The target is eukaryotic translation initiation factor 1 from Bilateria.

Target sequence: MSAIQNLHSFDPFADASKGDDLLPAGTEDYIHIRIQQRNGRKTLTTVQGIADDYDKKKLVKAFKKKFACNGTVIEHPEYGEVIQLQGDQRKNICQFLVEIGLAKDDQLKVHGF

Starting nanobody, numbered sequentially along its chain: QVQLVESGGGLVQAGGSLRLSCAASGRTYNTVQMGWFRQAQGKEREFVATIWEFGPRTYYTNSVKGRFTISRDDATNTVYLQMNSLKPEDTAIYYCAAKTTLGGRGGMVESEYNYWGQGTQVTVSS

The predicted pose of the binder on its target:
Amino acid sequence: MSAIQNLHSFDPFADASKGDDLLPAGTEDYIHIRIQQRNGRKTLTTVQGIADDYDKKKLVKAFKKKFACNGTVIEHPEYGEVIQLQGDQRKNICQFLVEIGLAKDDQLKVHGF
Amino acid sequence: QVQLVESGGGLVQAGGSLRLSCAASGRTYNTVQMGWFRQAQGKEREFVATIWEFGPRTYYTNSVKGRFTISRDDATNTVYLQMNSLKPEDTAIYYCAAKTTLGGRGGMVESEYNYWGQGTQVTVSS
């Protein structure tokens, strides 16, 4: 099992391909939660793979209120809509998604722990 | 934590229409699904319709499919039940309910719902 350290200069989208060779990253099997740290910039958390029939803009609004952070939906060329939150929100996102039943623990892949 | 207030009930002739409203307030960001239930006199409360808060999914009991439409207005935190082609058997107290977790039996069972409104009476005359 690959562990991705919470270290500088990671591309949060690269790890999905390396960790699960059976299906492309962002498939319906997994939700990928990644952190990005860069010199001189704030930590970002991304959430990839939430099913297409969810309103990700509304989810971001709920995340922003619940976690007291900034957030947006970005368009990725390969993965489609990806949620981006300011700060290290990995624990908060996992807890919230499981609590509301959007995902089970075994559907989440958290990178950088 | 979540307060729900229904409105829009009343007396209507068979074949008529009503729109029920459910205004939600409080900590609504934890709410993931909203539903309508109804209870006719002398009967158990039954599922009518449900809508996801974070997506377009809706479900209806078979007896209202094609006649009732559940919808929501995110700007006002209000869920609606548009009831068309009303029949006397639709007469009931209609309840709005809020659910804080997805899963279970898809929001079709009242025990899955955490918060309830006080209800609004709908009476459909022959």

Every structure and outcome here is a computed prediction, and none has been measured.

Q: How does G55R, in the binder's CDR2, compare with the starting design?

A: It is far superior by the score. Gly55 only grazes the target's Asp53 and Asp55, whereas Arg55 lies against target Asp53 and Tyr54 and forms a salt bridge with that aspartate. Placing a positive side chain beside an acidic one probably helps, though the binder also shifts. Its Asn30 trades a hydrogen bond to target Lys66 for one to Glu99, its Phe54 replaces Trp52 against target Tyr54, and its Thr101 bonds to the Glu99 backbone. This design becomes the baseline.

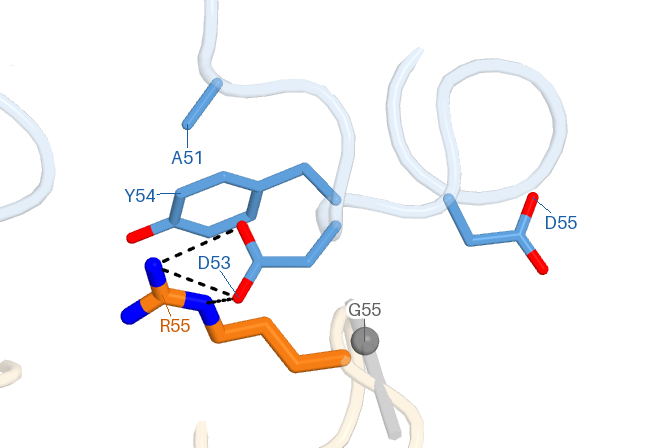
G55R near target Ala51, Asp53, Tyr54 and Asp55, with the old side chain gray, the new one orange and target residues blue. In every panel, a dashed line is a polar contact in that particular model; the discussion ignores those that don't recur across predictions.

Q: What happens with N30Y+L102N, in CDR1 and CDR3?

A: The design is far inferior to the baseline and is dropped. No reliable pose emerges, so its contacts are unknown. In the baseline, binder Asn30 bonds to target Glu99, and binder Leu102 rests against the target's Tyr54, Gly101 and Leu102. Either added bulk at position 30 or a polar group at 102 could be responsible.

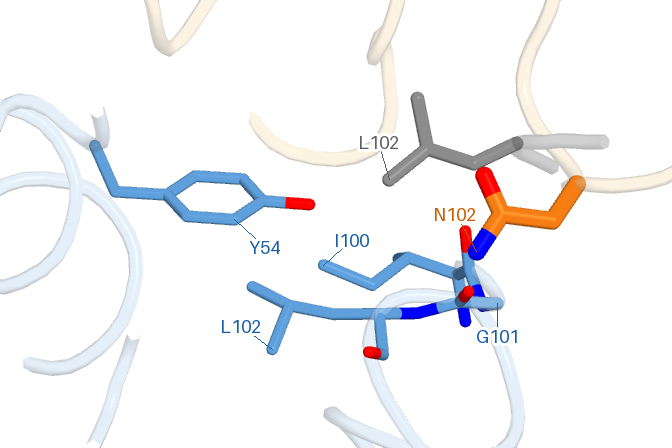
L102N on the baseline pose, with target Tyr54, Ile100, Gly101 and Leu102.

Q: How does Y29S+R55K, in CDR1 and CDR2, fare?

A: By the score it is about level, and the baseline stands. Lys55 preserves the salt bridge to target Asp53 and the contact with Tyr54, suggesting that either long, positive side chain can serve. The small Ser29 loses target Ala62 but still meets Lys66, while binder Asn30 gains a hydrogen bond to Lys66 and contact with target Ile100. Gains and losses may be cancelling.

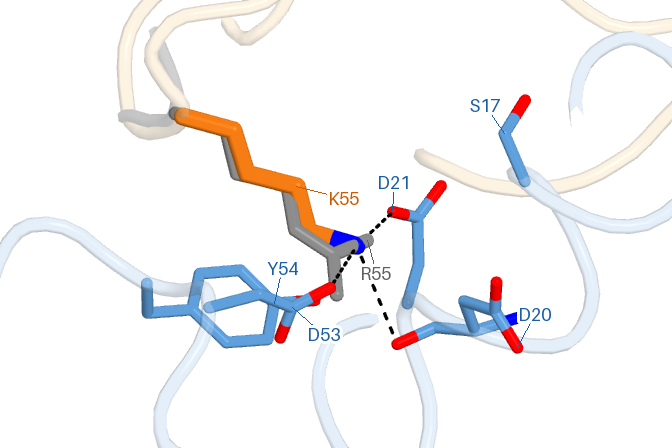
R55K with target Ser17, Asp20, Asp21, Asp53 and Tyr54.

Q: What comes of changing two aromatic residues with Y29W+F54R?

A: The result is far inferior, and the binder cannot be placed with confidence. In the baseline, its Tyr29 leans on target Ala62 and Lys66, and its Phe54 nestles among target Tyr54, Lys58, Leu59 and Ala62. Arginine would bring a charge into that largely nonpolar site, next to a lysine. That is a plausible cause, but the larger Trp29 may contribute too.

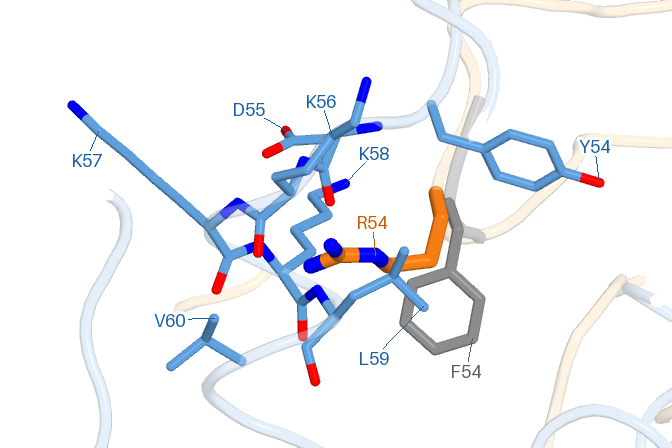
F54R on the baseline pose, with the target stretch from Tyr54 to Val60.

Q: What does G104P do in CDR3?

A: It makes the design inferior by the score. Neither glycine nor proline holds a lasting contact with the target here, yet the pose moves. Binder Leu102 loses touch with the target's Leu102, while binder Tyr29 picks up target Lys65. Proline restricts the backbone, so it may disturb a loop shape that glycine allows.

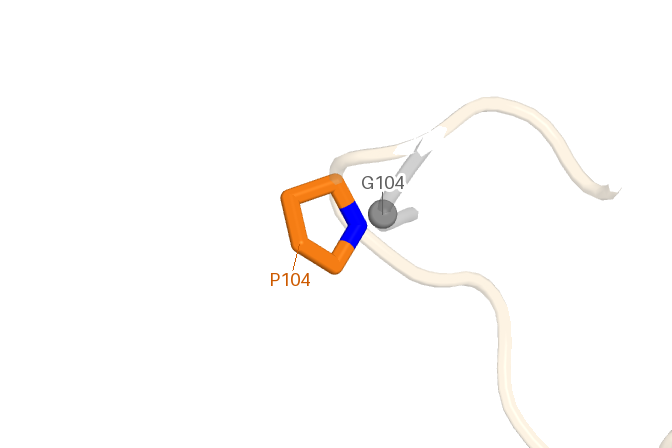
G104P, with no target residue near enough to show.

Q: How does the CDR2 mutation P56L compare with the baseline?

A: It is inferior. Pro56 just brushes target Asp53, and Leu56 finds no consistent partner. So small a change in contacts explains little, though proline may help shape the loop that presents the binder's Phe54 and Arg55.

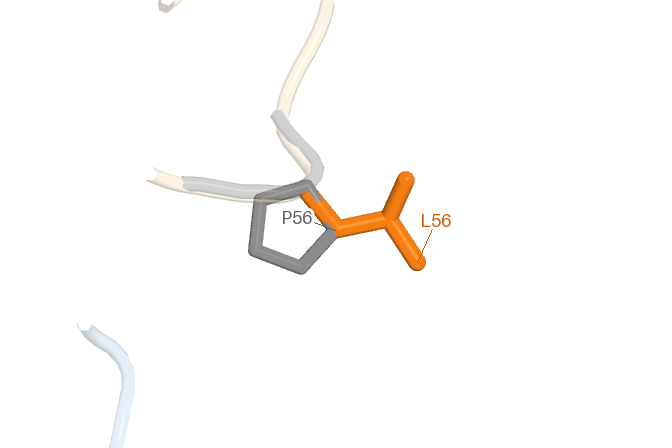
P56L, with no target residue within drawing range.

Q: What is the effect of F54M, which exchanges one hydrophobic CDR2 residue for another?

A: The score marks it as far inferior. Met54 keeps the backbone hydrogen bond with target Asp55 and still touches Leu59, but it gives up the ring's contacts with target Tyr54, Lys58 and Ala62. A new contact between binder Pro56 and target Asp53 does not make up for this. The site appears to need the broad, flat shape of phenylalanine as well as its nonpolar character.

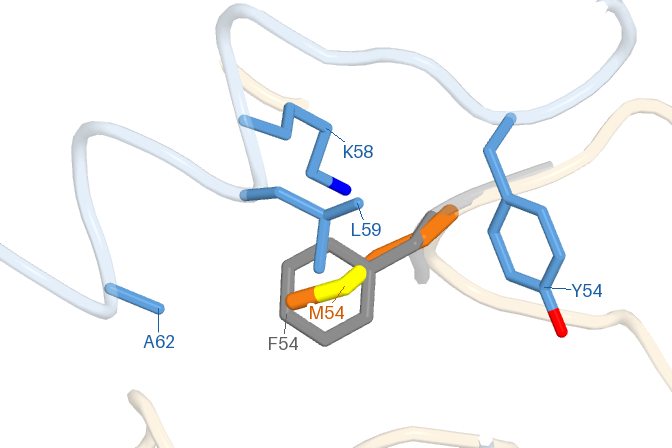
F54M among target Tyr54, Lys58, Leu59 and Ala62.

Q: How does T101R, in CDR3, turn out?

A: This design is superior by the score. Thr101 bonds to the backbone of target Glu99 and sits against Ile100. Arg101 retains both interactions, adds a hydrogen bond to the backbone of target Val98 and extends to Gly101. These residues lie at the end of a target helix, where exposed carbonyl oxygens probably suit a long, positive hydrogen-bond donor. The baseline now carries G55R+T101R.

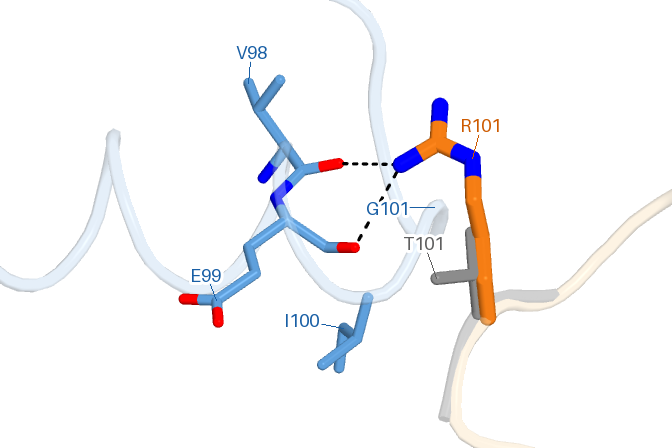
T101R beside target Val98, Glu99, Ile100 and Gly101.

Q: What about G107R, farther along CDR3?

A: It is inferior to the new baseline. Position 107 makes no stable contact with the target before or after the mutation, so the contacts offer no explanation. Losing glycine's flexibility may matter to the loop.

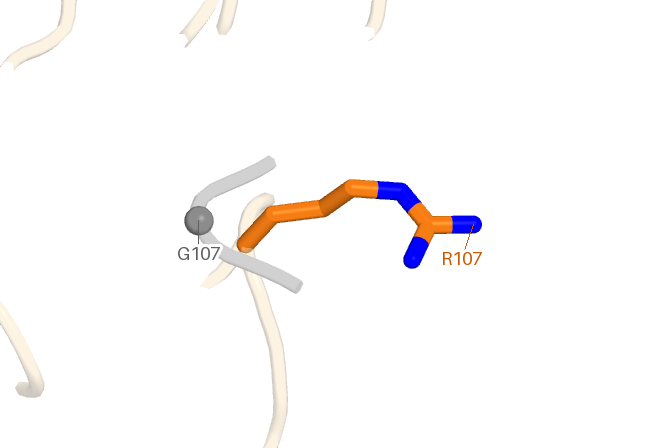
G107R, with no target residue close enough to appear.

Q: And how does the double mutation G106R+G107R fare?

A: By the score, it is far inferior. Neither glycine engages the target steadily, Arg106 does not either, and Arg107 merely skims target Ser17 and Lys18. The binder shifts, and its Asn30 loses the hydrogen bond to target Glu99. Bulky, positive residues directly after the binder's own Arg105 may distort CDR3 while gaining almost nothing at the interface.

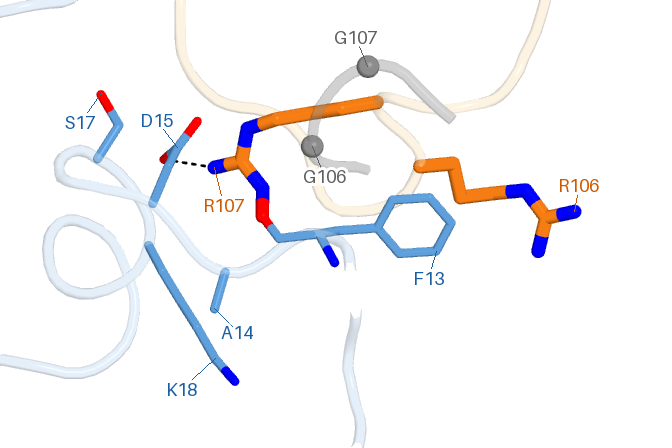
G106R+G107R with target Phe13, Ala14, Asp15, Ser17 and Lys18.

Q: What follows from L102S in CDR3?

A: The design comes out far inferior. Binder Leu102 fits against the target's Tyr54, Gly101 and Leu102 and shares a backbone hydrogen bond with Ile100. Ser102 loses all of these and simply rests on Ile100. The pose changes, and binder Arg101 loses its bonds to the target backbone at Val98 and Glu99. Binder Asn30 switches from target Glu99 to Lys66, binder Glu53 settles against target Lys58, and binder Arg55 bonds to target Tyr54, without rescuing the design. Leucine's nonpolar bulk seems to anchor this part of CDR3.

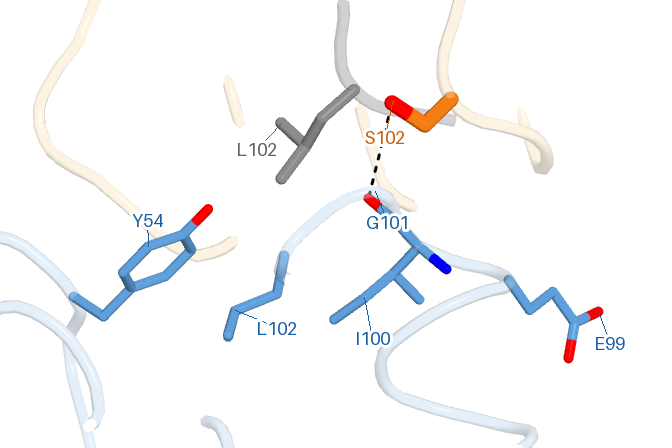
L102S with target Tyr54, Glu99, Ile100, Gly101 and Leu102.

Q: How does R55I+L102H, spanning CDR2 and CDR3, compare?

A: It is inferior by the score. Ile55 still meets target Tyr54 but loses Asp53, salt bridge included. His102 maintains the backbone bond with target Ile100 and the contacts with target Gly101 and Leu102, but it no longer lies against Tyr54. Each mutation removes something, and their shares of the cost cannot be separated.

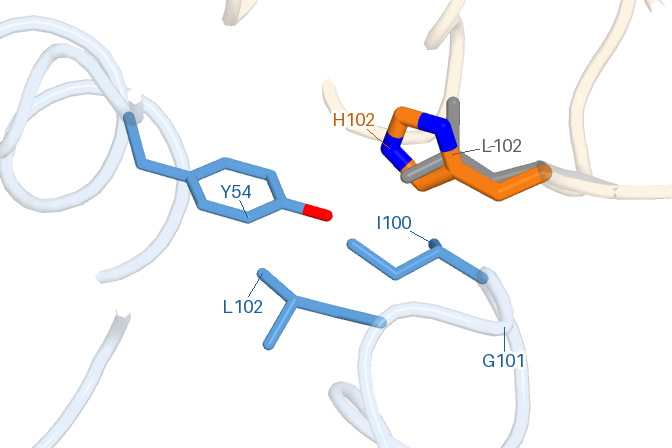
L102H beside target Tyr54, Ile100, Gly101 and Leu102.

Q: What does the conservative pair Y29F+E53D, in CDR1 and CDR2, do?

A: It yields an inferior design. Phe29 holds on to target Ala62 and Lys66 and adds Lys65. The shorter Asp53 of the binder hardly reaches target Lys58, and the backbone hydrogen bond that Glu53 makes to that lysine disappears. Binder Asn30 also loses its bond to target Glu99. These losses may outweigh the extra packing, but this design alone cannot assign the effect to either mutation.

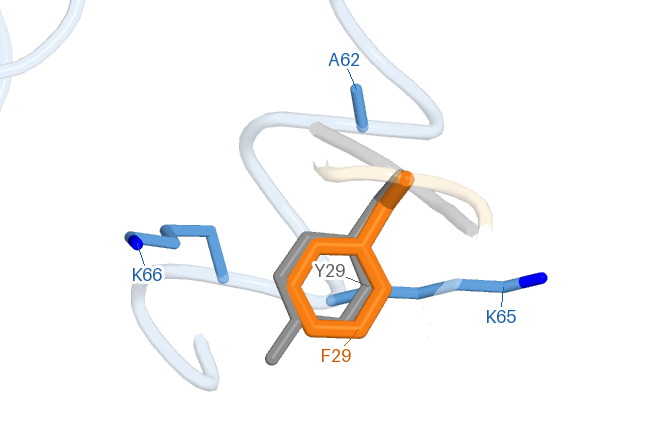
Y29F with target Ala62, Lys65 and Lys66.

Q: How does N30S, in CDR1, affect the design?

A: The score is essentially unchanged, and the baseline keeps Asn30. Serine gives up the hydrogen bond to target Glu99 and makes only glancing contact with target Phe96 and Ile100. That bond therefore seems to be worth little, as is common for polar contacts that water can replace.

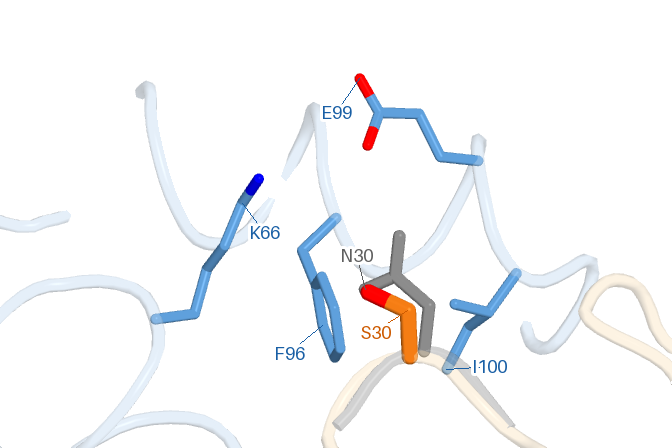
N30S near target Lys66, Phe96, Glu99 and Ile100.

Q: What happens when R55N+R101E replaces both introduced arginines?

A: The design is far inferior by the score. Asn55 stays against target Tyr54 but cannot form the salt bridge with Asp53. Glu101 loses the bonds to the target backbone and only brushes Glu99 and Ile100. A carboxylate cannot donate hydrogen bonds to carbonyls, and target Glu99 may repel it. Both mutations probably hurt, although neither is tested alone.

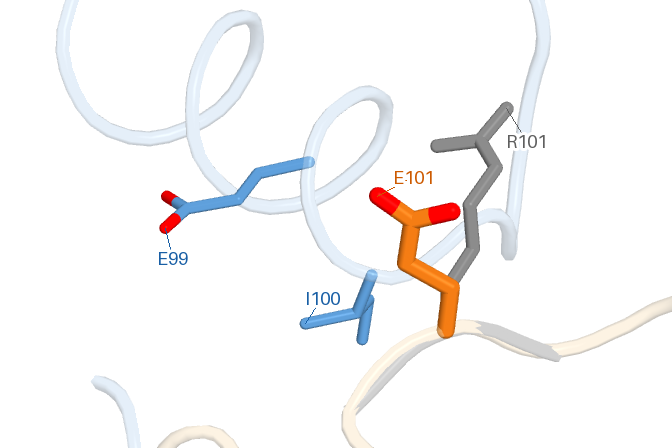
R101E next to target Glu99 and Ile100.

Q: Where does F54D, in CDR2, stand against the baseline?

A: It is far inferior, with no dependable pose from which to read contacts. The mutation removes the ring that sits among target Tyr54, Lys58, Leu59 and Ala62. Although Lys58 is positive, a short, charged aspartate is unlikely to fill this site and would be costly to bury. As with methionine, the result points to a need for the ring.

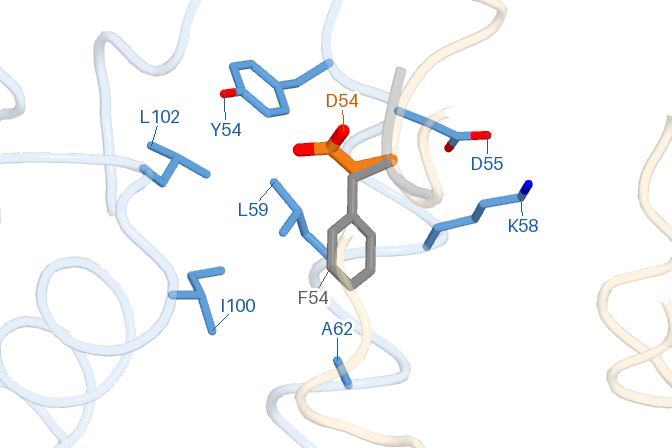
F54D on the baseline pose, with target Tyr54, Asp55, Lys58, Leu59, Ala62, Ile100 and Leu102.

Q: What does N30D, an acidic residue in CDR1, bring?

A: It roughly ties with the baseline and is not carried forward. Asp30 exchanges the hydrogen bond to target Glu99 for a salt bridge with target Lys66. Asparagine, serine and aspartate all fare alike despite their different contacts, so this position appears to tolerate small polar side chains without depending on any one partner.

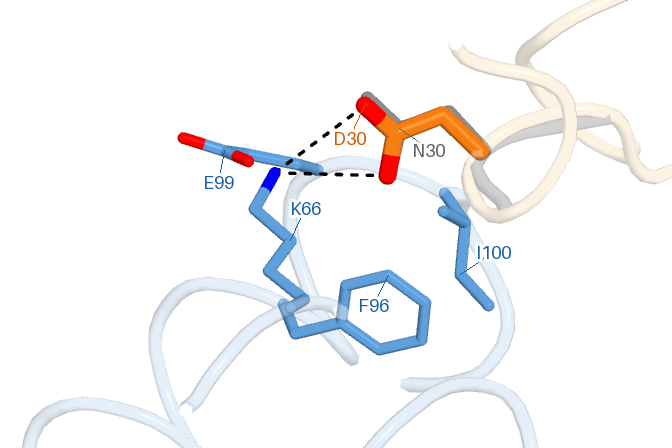
N30D near target Lys66, Phe96, Glu99 and Ile100.

Q: How does Y29F+E53M, in CDR1 and CDR2, turn out?

A: It is superior by the score and becomes the baseline. Phe29 extends its contacts from target Ala62 and Lys66 to Lys65 and Phe96, while Met53 preserves the backbone hydrogen bond to target Lys58. Binder Asn30 leaves target Glu99 for Phe96, binder Arg55 gains a hydrogen bond to target Tyr54, and binder Pro56 meets target Asp53.

Y29F+E53D starts from the same baseline, so the comparison shows methionine is favored over aspartate at position 53. A longer, uncharged side chain may let the loop keep its backbone bond near the target's acidic residues. Whether Y29F helps by itself remains untested.

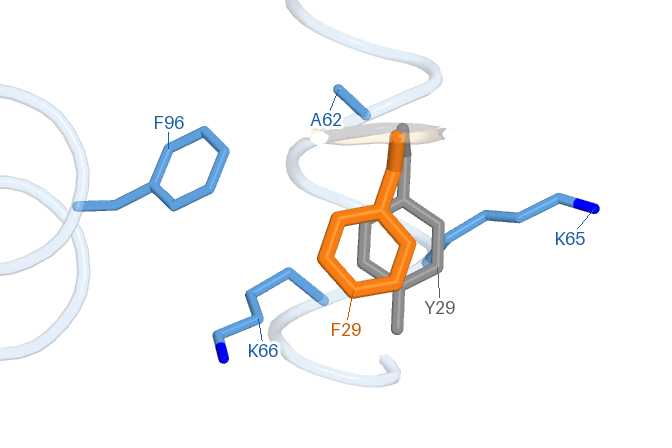
Y29F with target Ala62, Lys65, Lys66 and Phe96.

Q: What is the effect of R105V in CDR3?

A: The design is far inferior by the score. Neither arginine nor valine has a persistent target contact here, but binder Phe29 loses target Phe96, and binder Arg101 no longer rests on target Ile100. These changes do not clearly account for so large a drop. Arg105 may support the loop's shape or contribute useful charge from a distance.

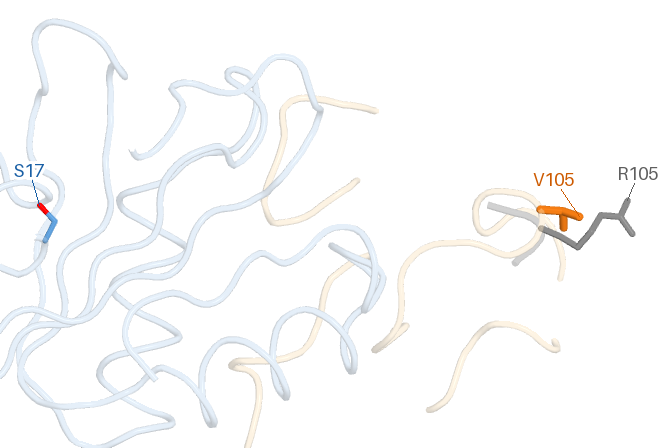
R105V with target Ser17.

The best design overall carries Y29F+E53M+G55R+T101R. It is far superior to the starting nanobody by the score, and its interface is predicted with confidence.

Final sequence: QVQLVESGGGLVQAGGSLRLSCAASGRTFNTVQMGWFRQAQGKEREFVATIWMFRPRTYYTNSVKGRFTISRDDATNTVYLQMNSLKPEDTAIYYCAAKTRLGGRGGMVESEYNYWGQGTQVTVSS

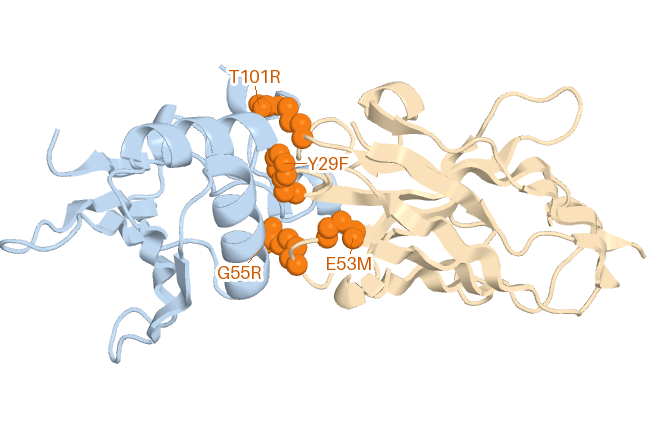
The final complex, with the target pale blue, the binder pale orange and side chains that differ from the start as orange spheres.

For this target, the predictions favor a binder with nonpolar anchors flanked by positive side chains. Binder position 54 needs phenylalanine against target Tyr54, Lys58, Leu59 and Ala62, and position 102 does best as leucine beside the target's Gly101 and Leu102. Both anchors also make backbone hydrogen bonds. Position 55 favors arginine, or possibly lysine, to pair with target Asp53, and position 101 favors arginine to reach the helix end at Val98 and Glu99.

Around this core, the predictions favor Phe29 together with Met53, and they accept several small polar residues at position 30. In the final model, the binder's Trp52, Arg55, Arg57 and Gly103 also bond to target Asp20 or Asp21, and framework Asp74 pairs with target Lys58, though no design isolates the value of these contacts.

The changes to avoid, by the same predictions, are a flexible or charged replacement for Phe54, a small polar residue at 102, and removing the positive charges at 55 and 101 together. The binder's Pro56, Gly104, Arg105 and Gly107 are best left alone, and perhaps Gly106 too, since residues with little target contact can still matter to predicted binding.